Researcher: The binder covers a largely helical surface, part charged and part hydrophobic, on a helix-hairpin-helix DNA-binding motif class 1 domain-containing protein from Polyangiaceae.

The target sequence is: MLDGGIADAEVPATAVLPDGRVVLNLASAEDLRRLPGIGPTKAAGILALRMKLKRFRKIEDLRRVKGIGRRSLERLRPLCVVDPP

The starting nanobody, numbered sequentially rather than by an antibody scheme, is: DVQLVESGGGLVQPGGSLRLSCAASESIFSKWDLAWYRQGPGEQRELVAVIVAGGITVYADSVKGRFTISRDNAKNMVYLLMSNLRPEDTAVYYCNRESRRPWGQGTQVTVSS

Here is the predicted structure of the unmutated complex.
């Protein structure tokens, strides 16, 4: 059986934390669509903004995405972190 | 997971064009987002273009207007059409389901006189 031989030092980064929160600076568009109200169009908008900014610096940056206003941001705030902790 | 195999790289003059292809070992579901990445000499791998489910595309500023990502779900193919190539585009190009392991071998693009 060849399954368990991976070295302990290999730890891949992940965009979804153990508590389920999405890491905005690592998330794929697929990861982003896990968030409520975030469909393909908004996920693409989030990704485009992240690429333009190089990275998000604060969660409020998301309001610059078309279709993400104050109400949407407040719903998303407990579900996301900007960077891995 | 799905194996993706890149091809179509080569040596090209500045200003030239290439089309990279990415073949999936299994059917590409319409809900999957697919992407091209590149890694230049001594550089970290960077995202170049994404085609999101539904056909929406996103590009890095450095390639916007010059590169076009597309997909053909019936053929299990993703493409990157590169035009007006510059020496700075020299890299190994990888196709991936947005940073999912494992990475393929990539395809080398070299832009040089």
């Amino acid at each position: 059986m060849l399954d368990g031989g991976i070295a302990d030092a290999e730890v891949p980064a992940t965009a979804v934390l153990p508590d389920g929160r999405v890491v905005l600076n690592l998330a794929s568009a697929e990861d982003l669509r896990r968030l409520p109200g975030i469909g393909p169009t908004k996920a693409a908008g989030i990704l485009a903004l992240r690429m333009k900014l190089k990275r998000f610096r604060k969660i409020e940056d998301l309001r610059r995405v078309k279709g993400i206003g104050r109400r949407s941001l407040e719903r998303l705030r407990p579900l996301c972190v900007v960077d891995p902790p | 997971d799905v194996q993706l195999v890149e091809s179509g790289g080569g040596l090209v003059q500045p200003g030239g064009s290439l089309r990279l292809s990415c073949a999936a070992s299994e059917s590409i579901f319409s809900k999957w987002d697919l992407a091209w990445y590149r890694q230049g000499p001594g550089e970290q791998r960077e995202l170049v273009a994404v085609i999101v489910a539904g056909g929406i595309t996103v590009y890095a500023d450095s390639v916007k207007g010059r590169f076009t990502i597309s997909r053909d779900n019936a053929k299990n193919m993703v493409y990157l059409l590169m035009s007006n190539l510059r020496p700075e585009d020299t890299a190994v190009y990888y196709c991936n389901r947005e940073s999912r392991r494992p990475w393929g071998q990539g395809t080398q693009v070299t832009v040089s006189s």

How do they meet?

Modeller: All structures and binding changes here are computed predictions, not measurements. At the charged end, binder Asp33 in the CDR1 loop pairs with target Arg33. In CDR3, binder Arg97 pairs with target Glu30, and binder Glu98 hydrogen-bonds to the backbone of target Ala29. The binder's CDR2 residues Val50, Val52, Ile56 and Val58, with framework Leu47, cover target Ala29, Pro40, Thr41, Ala44, Leu47, Ala48 and Met51.

Researcher: Would a binder with p.Asp33Arg, p.Arg97Met and p.Arg100Lys be a stronger or weaker candidate?

Modeller: Far weaker, the prediction suggests, with no reliable placement on the target. Binder position 33 now brings a positive charge toward target Arg33, and methionine cannot form a salt bridge with target Glu30. Either could hurt, whereas binder Arg100 has only marginal contacts to lose.

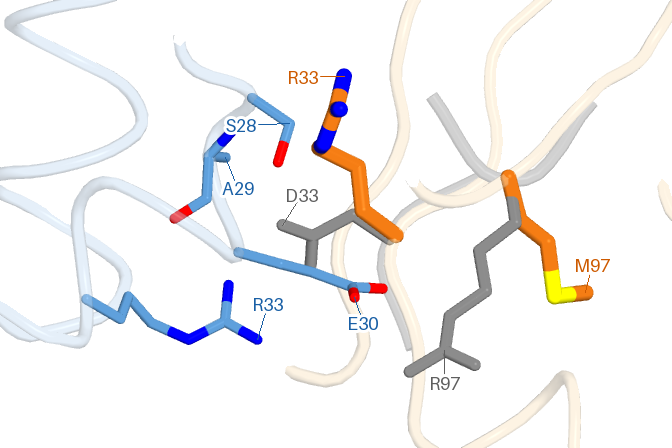
Mutations p.Asp33Arg and p.Arg97Met are overlaid on the earlier pose, old side chains gray and new ones orange, with target Ala29, Glu30 and Arg33 in blue. In every panel, a dashed line is a polar contact in that particular model; the text goes by what most predictions agree on, which may be fewer bonds.

Researcher: Claim: the variant with p.Asp33Gln and p.Tyr59Trp binds about as well as the start. True or false?

Modeller: False; it is predicted to bind far worse, and its pose is uncertain. Glutamine is neutral and longer than aspartate, so it may fit poorly beside target Glu30 and Arg33. Binder Tyr59 only grazes target Met51, but a bulkier ring there could also interfere.

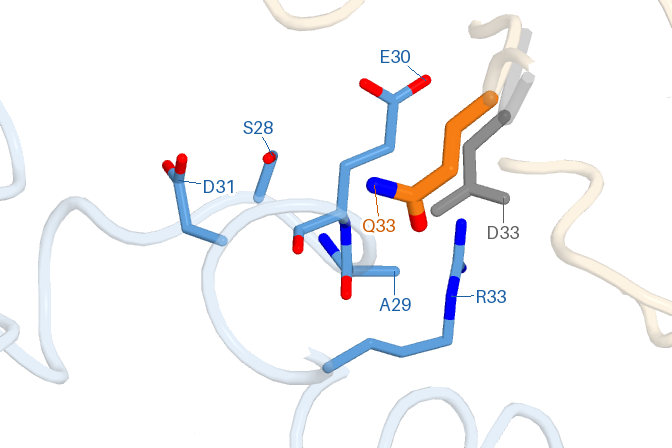
Mutation p.Asp33Gln is overlaid on the earlier pose near target Glu30 and Arg33.

Researcher: If p.Val52Ile and p.Arg101Tyr are made, would you call the result stronger or weaker?

Modeller: Stronger, as modelled, and it becomes the best design so far. Binder Ile52 keeps valine's contact with target Ala29 and also reaches target Ala44. Binder position 101 has no stable contact before or after, so fuller hydrophobic packing is the likelier explanation, though neither mutation is isolated.

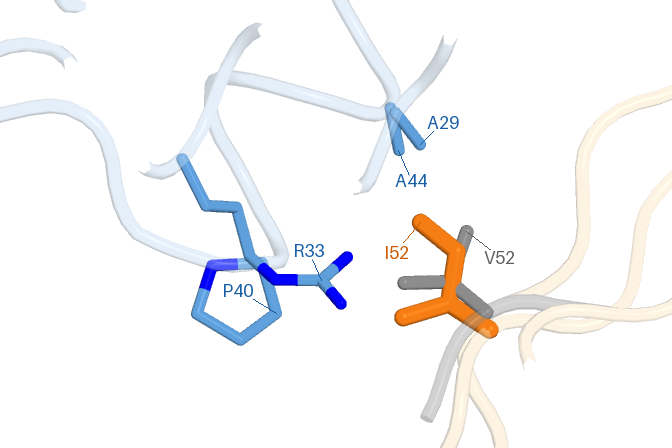
Mutation p.Val52Ile appears near target Ala29 and Ala44, with the old binder overlaid on the new pose.

Researcher: Building on that, would p.Asp33Glu, p.Arg97Leu and p.Tyr101Ser give a stronger or weaker candidate?

Modeller: Much weaker, by prediction. Binder Glu33 still pairs with target Arg33, but binder Leu97 loses the salt bridge to target Glu30. The nanobody shifts and its Val50 leaves target Leu47, while its position 101 stays unengaged. An acid beside target Glu30, with no arginine to offset it, is plausibly unfavorable.

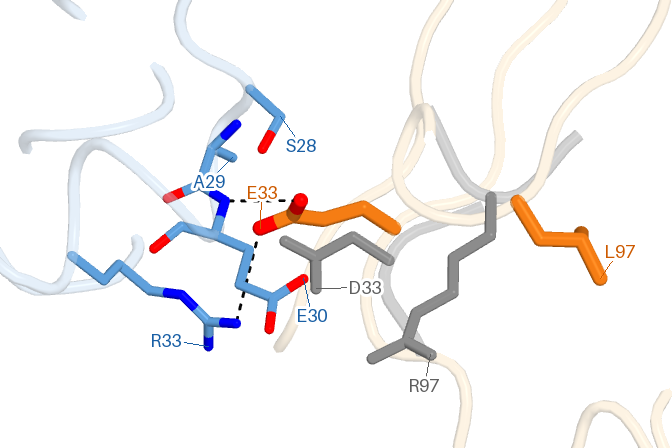
Mutations p.Asp33Glu and p.Arg97Leu are shown with target Ala29, Glu30 and Arg33.

Researcher: True or false: a variant with p.Glu98Leu and p.Arg100Tyr roughly equals the best design so far?

Modeller: False; computed binding is far worse. In a shifted pose, binder Leu98 touches target Ser28 and Leu47, but its side chain cannot hydrogen-bond to the backbone of target Ala29. Binder Arg100, which by now bonds to target Ser28 and Asp31, gives way to an unengaged tyrosine. The new packing apparently cannot replace the polar contacts.

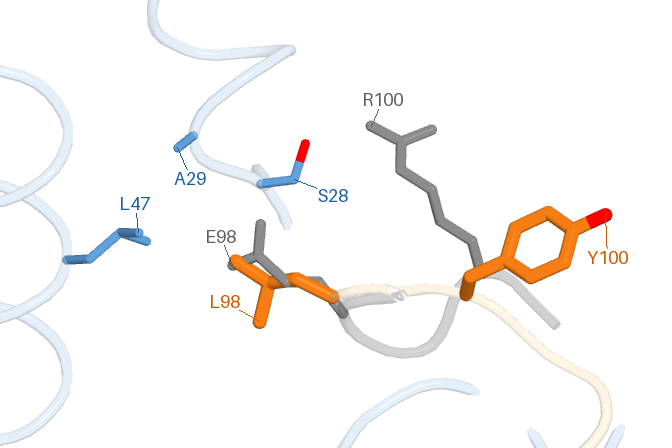
Mutations p.Glu98Leu and p.Arg100Tyr appear with target Ser28, Ala29 and Leu47, the old binder overlaid on the new pose.

Researcher: With p.Ala53Val and p.Arg100Gly, would you call the binder stronger or weaker?

Modeller: Stronger in the prediction, so both carry forward. Binder Val53 rests against target Arg33 and Pro40, where alanine has no lasting contact. The pose moves, binder Gly100 gives up the bonds to target Ser28 and Asp31, and binder Asp33 withdraws from target Glu30. Added packing and less repulsion between acids may outweigh the lost bonds.

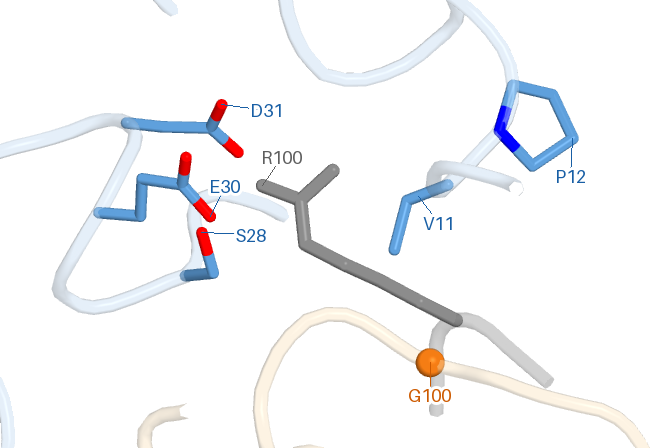
Mutation p.Arg100Gly is shown with target Ser28, Glu30 and Asp31.

Researcher: Would the p.Val58Gln, p.Gly100Ala and p.Tyr101Trp variant be stronger or weaker?

Modeller: Far weaker, it seems from the modelling. Binder Gln58 still meets target Ala44 and Ala48, but a polar amide probably suits their methyl groups poorly. Binder positions 100 and 101 remain unengaged, while a shift returns binder Asp33 to the like-charged target Glu30.

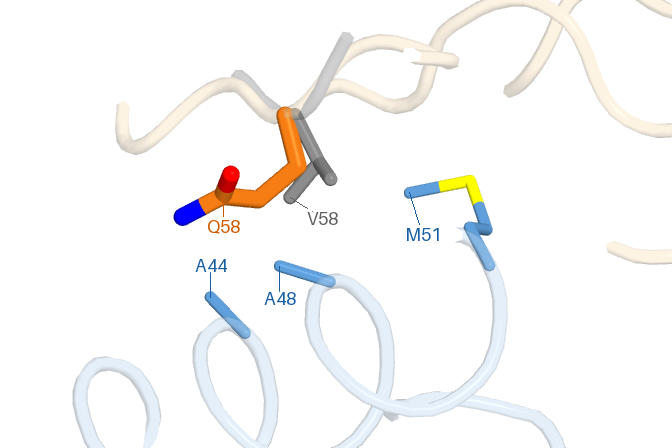
Mutation p.Val58Gln is shown with target Ala44, Ala48 and Met51.

Researcher: Claim: p.Phe29Ser, p.Asp33Ser and p.Ser99Gly leave binding about the same. True or false?

Modeller: False; predicted binding improves, making this the best design so far. Binder Ser33 trades the salt bridge with target Arg33 for a backbone hydrogen bond and close contact with target Glu30. Binder Ser29 and Gly99 make no lasting contacts. As the pose adjusts, binder Leu47 and Val58 gain target Leu47, and binder Ile52 gains target Ala29. A small neutral residue may allow closer seating, though the credit belongs to the three mutations together.

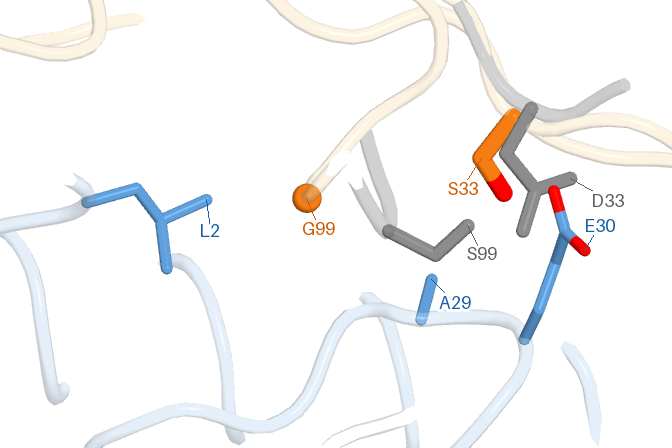
Mutations p.Asp33Ser and p.Ser99Gly appear with target Ala29 and Glu30, the old binder overlaid on the new pose.

Researcher: If p.Val53Asp and p.Ile56Gly are made, is the result stronger or weaker?

Modeller: Weaker, as computed. Binder Asp53 gains a salt bridge with target Arg33, but neither mutated position now covers target Pro40, and several other packing contacts go. The charge pair seems a poor exchange for burying that nonpolar ring.

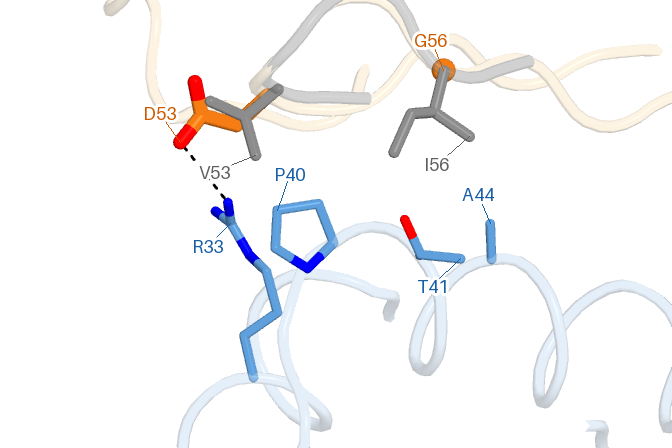
Mutations p.Val53Asp and p.Ile56Gly are shown with target Arg33 and Pro40.

Researcher: Would p.Val53Ile with p.Gly99Phe make a stronger or weaker candidate?

Modeller: A much weaker one is predicted. Binder Ile53 retains target Arg33 and Pro40, binder Phe99 merely brushes target Ser28 and Asp31, and the two chains' Leu47 residues separate. These modest contact changes do not explain so large a drop.

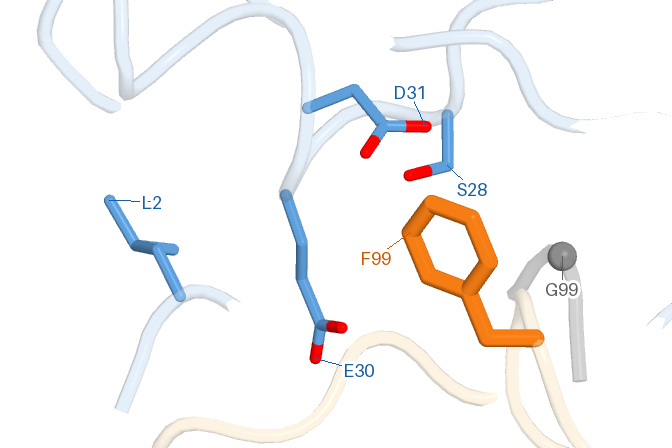
Mutation p.Gly99Phe is shown with target Ser28, Glu30 and Asp31.

Researcher: True or false: the p.Val50Leu and p.Arg97Ser variant matches the best design so far?

Modeller: False; it is expected to bind far worse. Binder Ser97 loses the salt bridge to target Glu30, and binder Leu50, although larger than valine, only skims target Leu47. The pose slides, bringing binder Trp32 onto target Ala29, Glu30 and Arg33 while binder Ser33 loses its hold. The missing arginine is again a suspect.

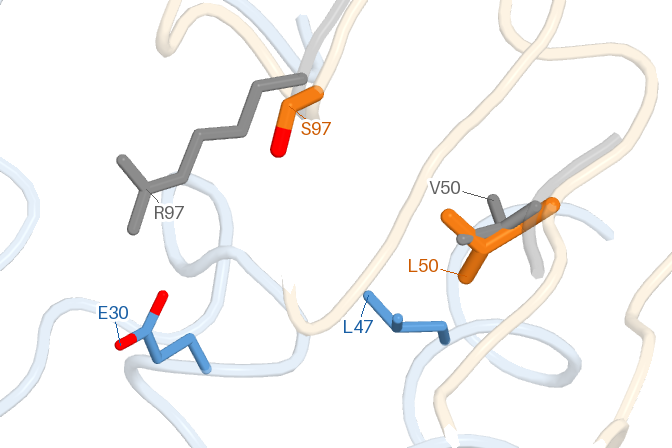
Mutations p.Val50Leu and p.Arg97Ser are shown with target Glu30 and Leu47.

Researcher: Given p.Trp32Arg and p.Tyr101Pro, would you call the binder stronger or weaker?

Modeller: Weaker, according to the prediction. Before and after, binder position 32 only grazes target Glu30, and binder position 101 has no stable partner. The effect may be indirect, since binder Leu47 and Val50 both leave target Leu47 as binder Glu98 moves against it and nearer to target Glu30.

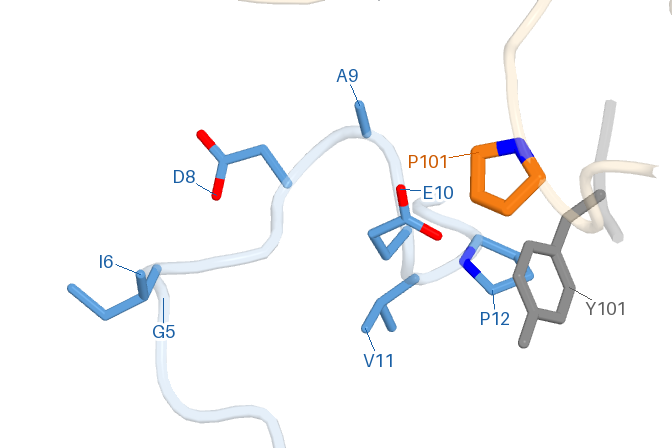
Mutation p.Tyr101Pro is shown with target Asp8, Ala9 and Glu10.

Researcher: Would a variant with p.Ser33Asp, p.Glu98Leu and p.Tyr101Arg be stronger or weaker?

Modeller: Far weaker, as modelled. Binder Leu98 again loses the hydrogen bond to the backbone of target Ala29. Binder Asp33 bonds to that backbone and binder Arg101 reaches target Ala9, yet binder Leu47, Val50 and Val58 all lose target Leu47. That loss of hydrophobic packing probably contributes.

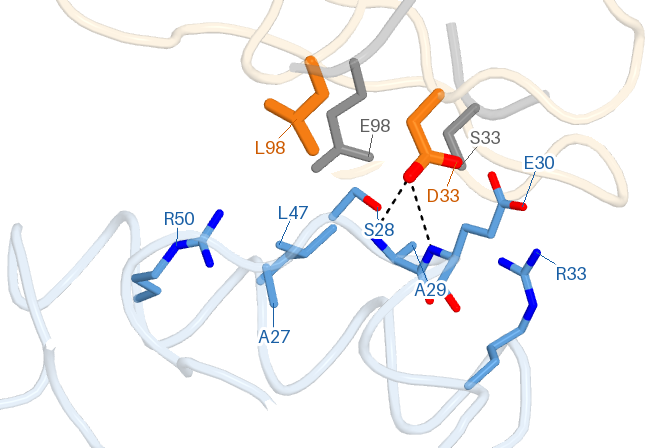
Mutations p.Glu98Leu and p.Ser33Asp are shown with target Ser28, Ala29, Glu30 and Leu47.

Researcher: Claim: with p.Ser33Asp, p.Gly99Ser and p.Tyr101Gly, binding stays about equal. True or false?

Modeller: True, the predictions are about equal, and the best design so far stays. Binder Asp33 regains the salt bridge with target Arg33, while binder Ser99 and Gly101 offer little contact. Binder Ile56 gains target Thr41, but binder Ile52 and Glu98 lose packing against target Ala29. The changes appear to cancel.

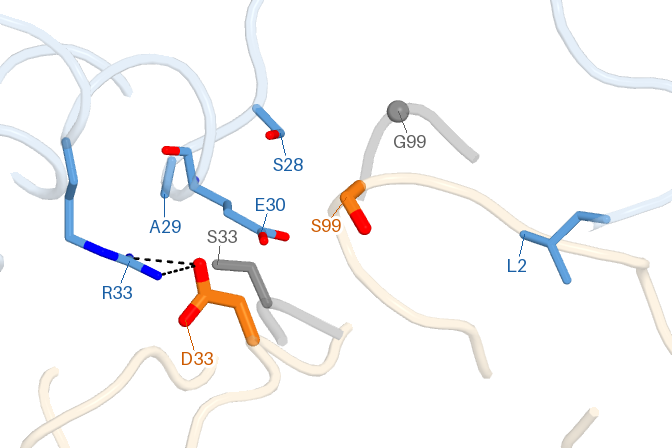
Mutations p.Ser33Asp and p.Gly99Ser are shown with target Ser28, Glu30 and Arg33.

Researcher: If p.Ile56Leu and p.Val58Leu are made, is the binder stronger or weaker?

Modeller: Much weaker, by computation. Binder Leu58 keeps target Ala44, Leu47 and Ala48, but binder positions 56 and 52 both lose target Pro40 as the pose shifts. A new salt bridge from binder Glu98 to target Arg50 does not rescue it. Both replacements are hydrophobic, so shape probably matters: leucine branches farther from the backbone than valine or isoleucine.

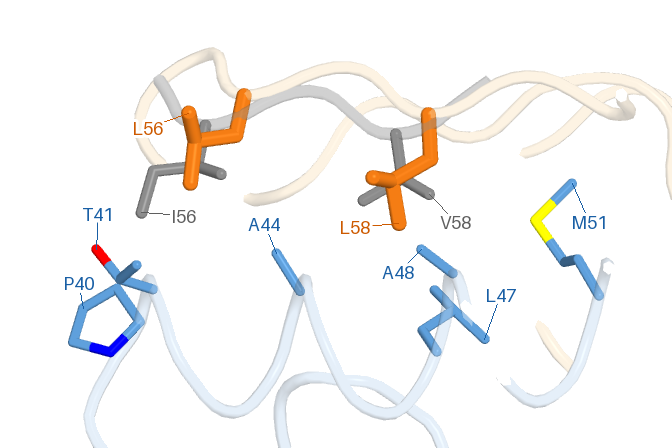
Mutations p.Val58Leu and p.Ile56Leu are shown with target Pro40, Ala44, Leu47 and Ala48.

Researcher: Would p.Ser33Val plus p.Ile52Trp be a stronger or weaker candidate?

Modeller: Far weaker, the prediction suggests, with no dependable pose. Binder Ile52 fits among target Ala29, Pro40 and Ala44, where tryptophan may be too large. Valine at binder position 33 could also crowd target Glu30, which serine approaches closely.

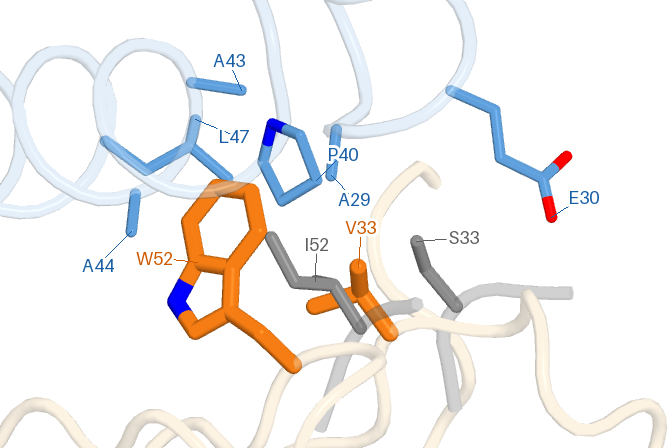
Mutations p.Ile52Trp and p.Ser33Val are shown with target Ala29, Glu30, Pro40 and Ala44.

Researcher: True or false: p.Trp32His, p.Val58Trp and p.Tyr101Ser together make little difference to binding?

Modeller: False; modelled binding is far worse, and the nanobody sits differently. Binder Trp58 touches target Ala44 and Ala48 but loses target Leu47. Binder positions 32 and 101 have little contact to lose, so the large ring may be what displaces it.

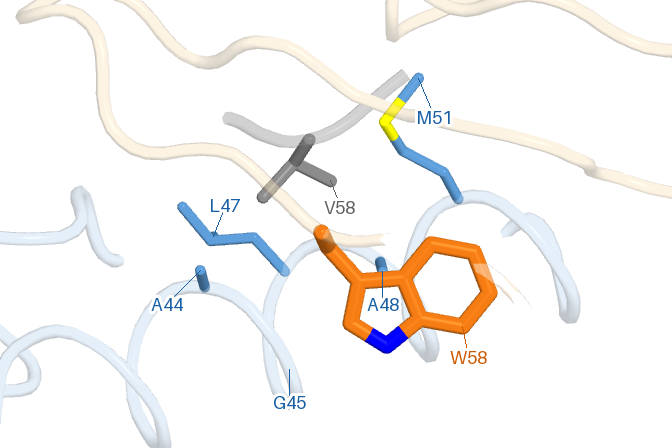
Mutation p.Val58Trp is shown with target Ala44, Leu47 and Ala48.

Researcher: With p.Lys31Asp, p.Ser33Arg and p.Ile52Leu, would you call the result stronger or weaker?

Modeller: Far weaker in the prediction, and too uncertainly placed to read new contacts. Arginine may overfill the space binder Ser33 occupies and repel target Arg33, while leucine may fit less well than binder Ile52. Binder Lys31 only brushes target Glu30, but an acid there could add repulsion.

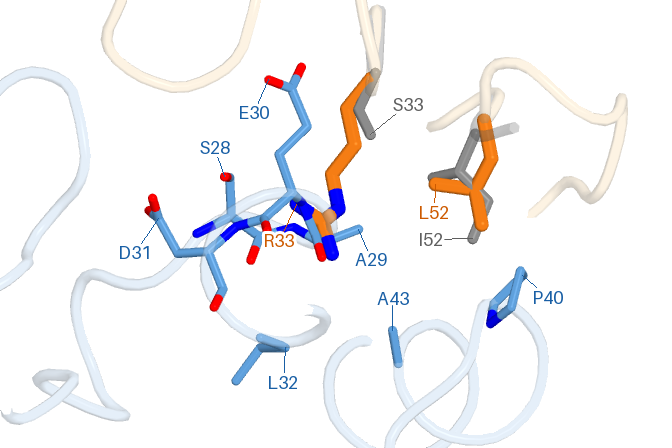
Mutations p.Ser33Arg and p.Ile52Leu are overlaid on the earlier pose near target Ala29, Glu30 and Pro40.

Researcher: Which design is best overall?

Modeller: The one carrying p.Phe29Ser, p.Asp33Ser, p.Val52Ile, p.Ala53Val, p.Ser99Gly, p.Arg100Gly and p.Arg101Tyr. It is predicted to bind far better than the start, with a confidently modelled interface.

Its sequence is: DVQLVESGGGLVQPGGSLRLSCAASESISSKWSLAWYRQGPGEQRELVAVIIVGGITVYADSVKGRFTISRDNAKNMVYLLMSNLRPEDTAVYYCNREGGYPWGQGTQVTVSS

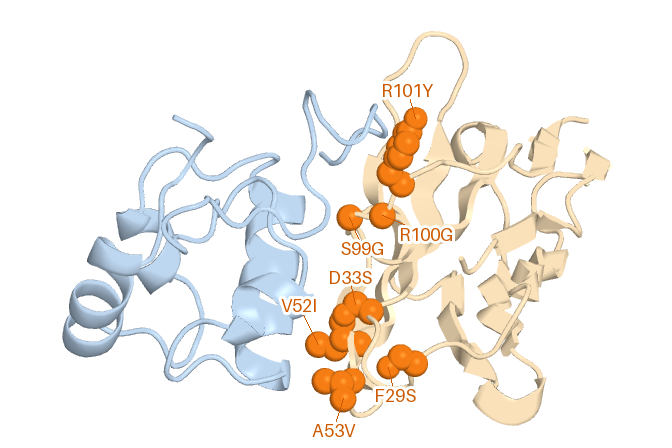
The whole final complex shows the target in pale blue and the binder in pale orange, with side chains that differ from the start as orange spheres.

Researcher: What does this target want from a binder?

Modeller: The predictions favor compact hydrophobic side chains, mostly valine and isoleucine, against its helical face. Binder Ile52, Val53 and Ile56 surround target Pro40, while binder Leu47, Val50 and Val58 gather around target Leu47. At the polar end, they favor binder Arg97 paired with target Glu30, binder Glu98 bonded to the backbone of target Ala29, and a short polar residue, serine or aspartate, at binder position 33. Glycines at binder positions 99 and 100 accompany improvements without making lasting contacts.

Every variant combines mutations, so these individual preferences are inferences. On the binder, the predictions argue against removing Arg97 or Glu98, putting long side chains at 33, stripping the nonpolar groups from 53 and 56, or placing glutamine at 58. They also disfavor tryptophan at 52 or 58, and even leucine in place of valine or isoleucine at 50, 52, 56 and 58.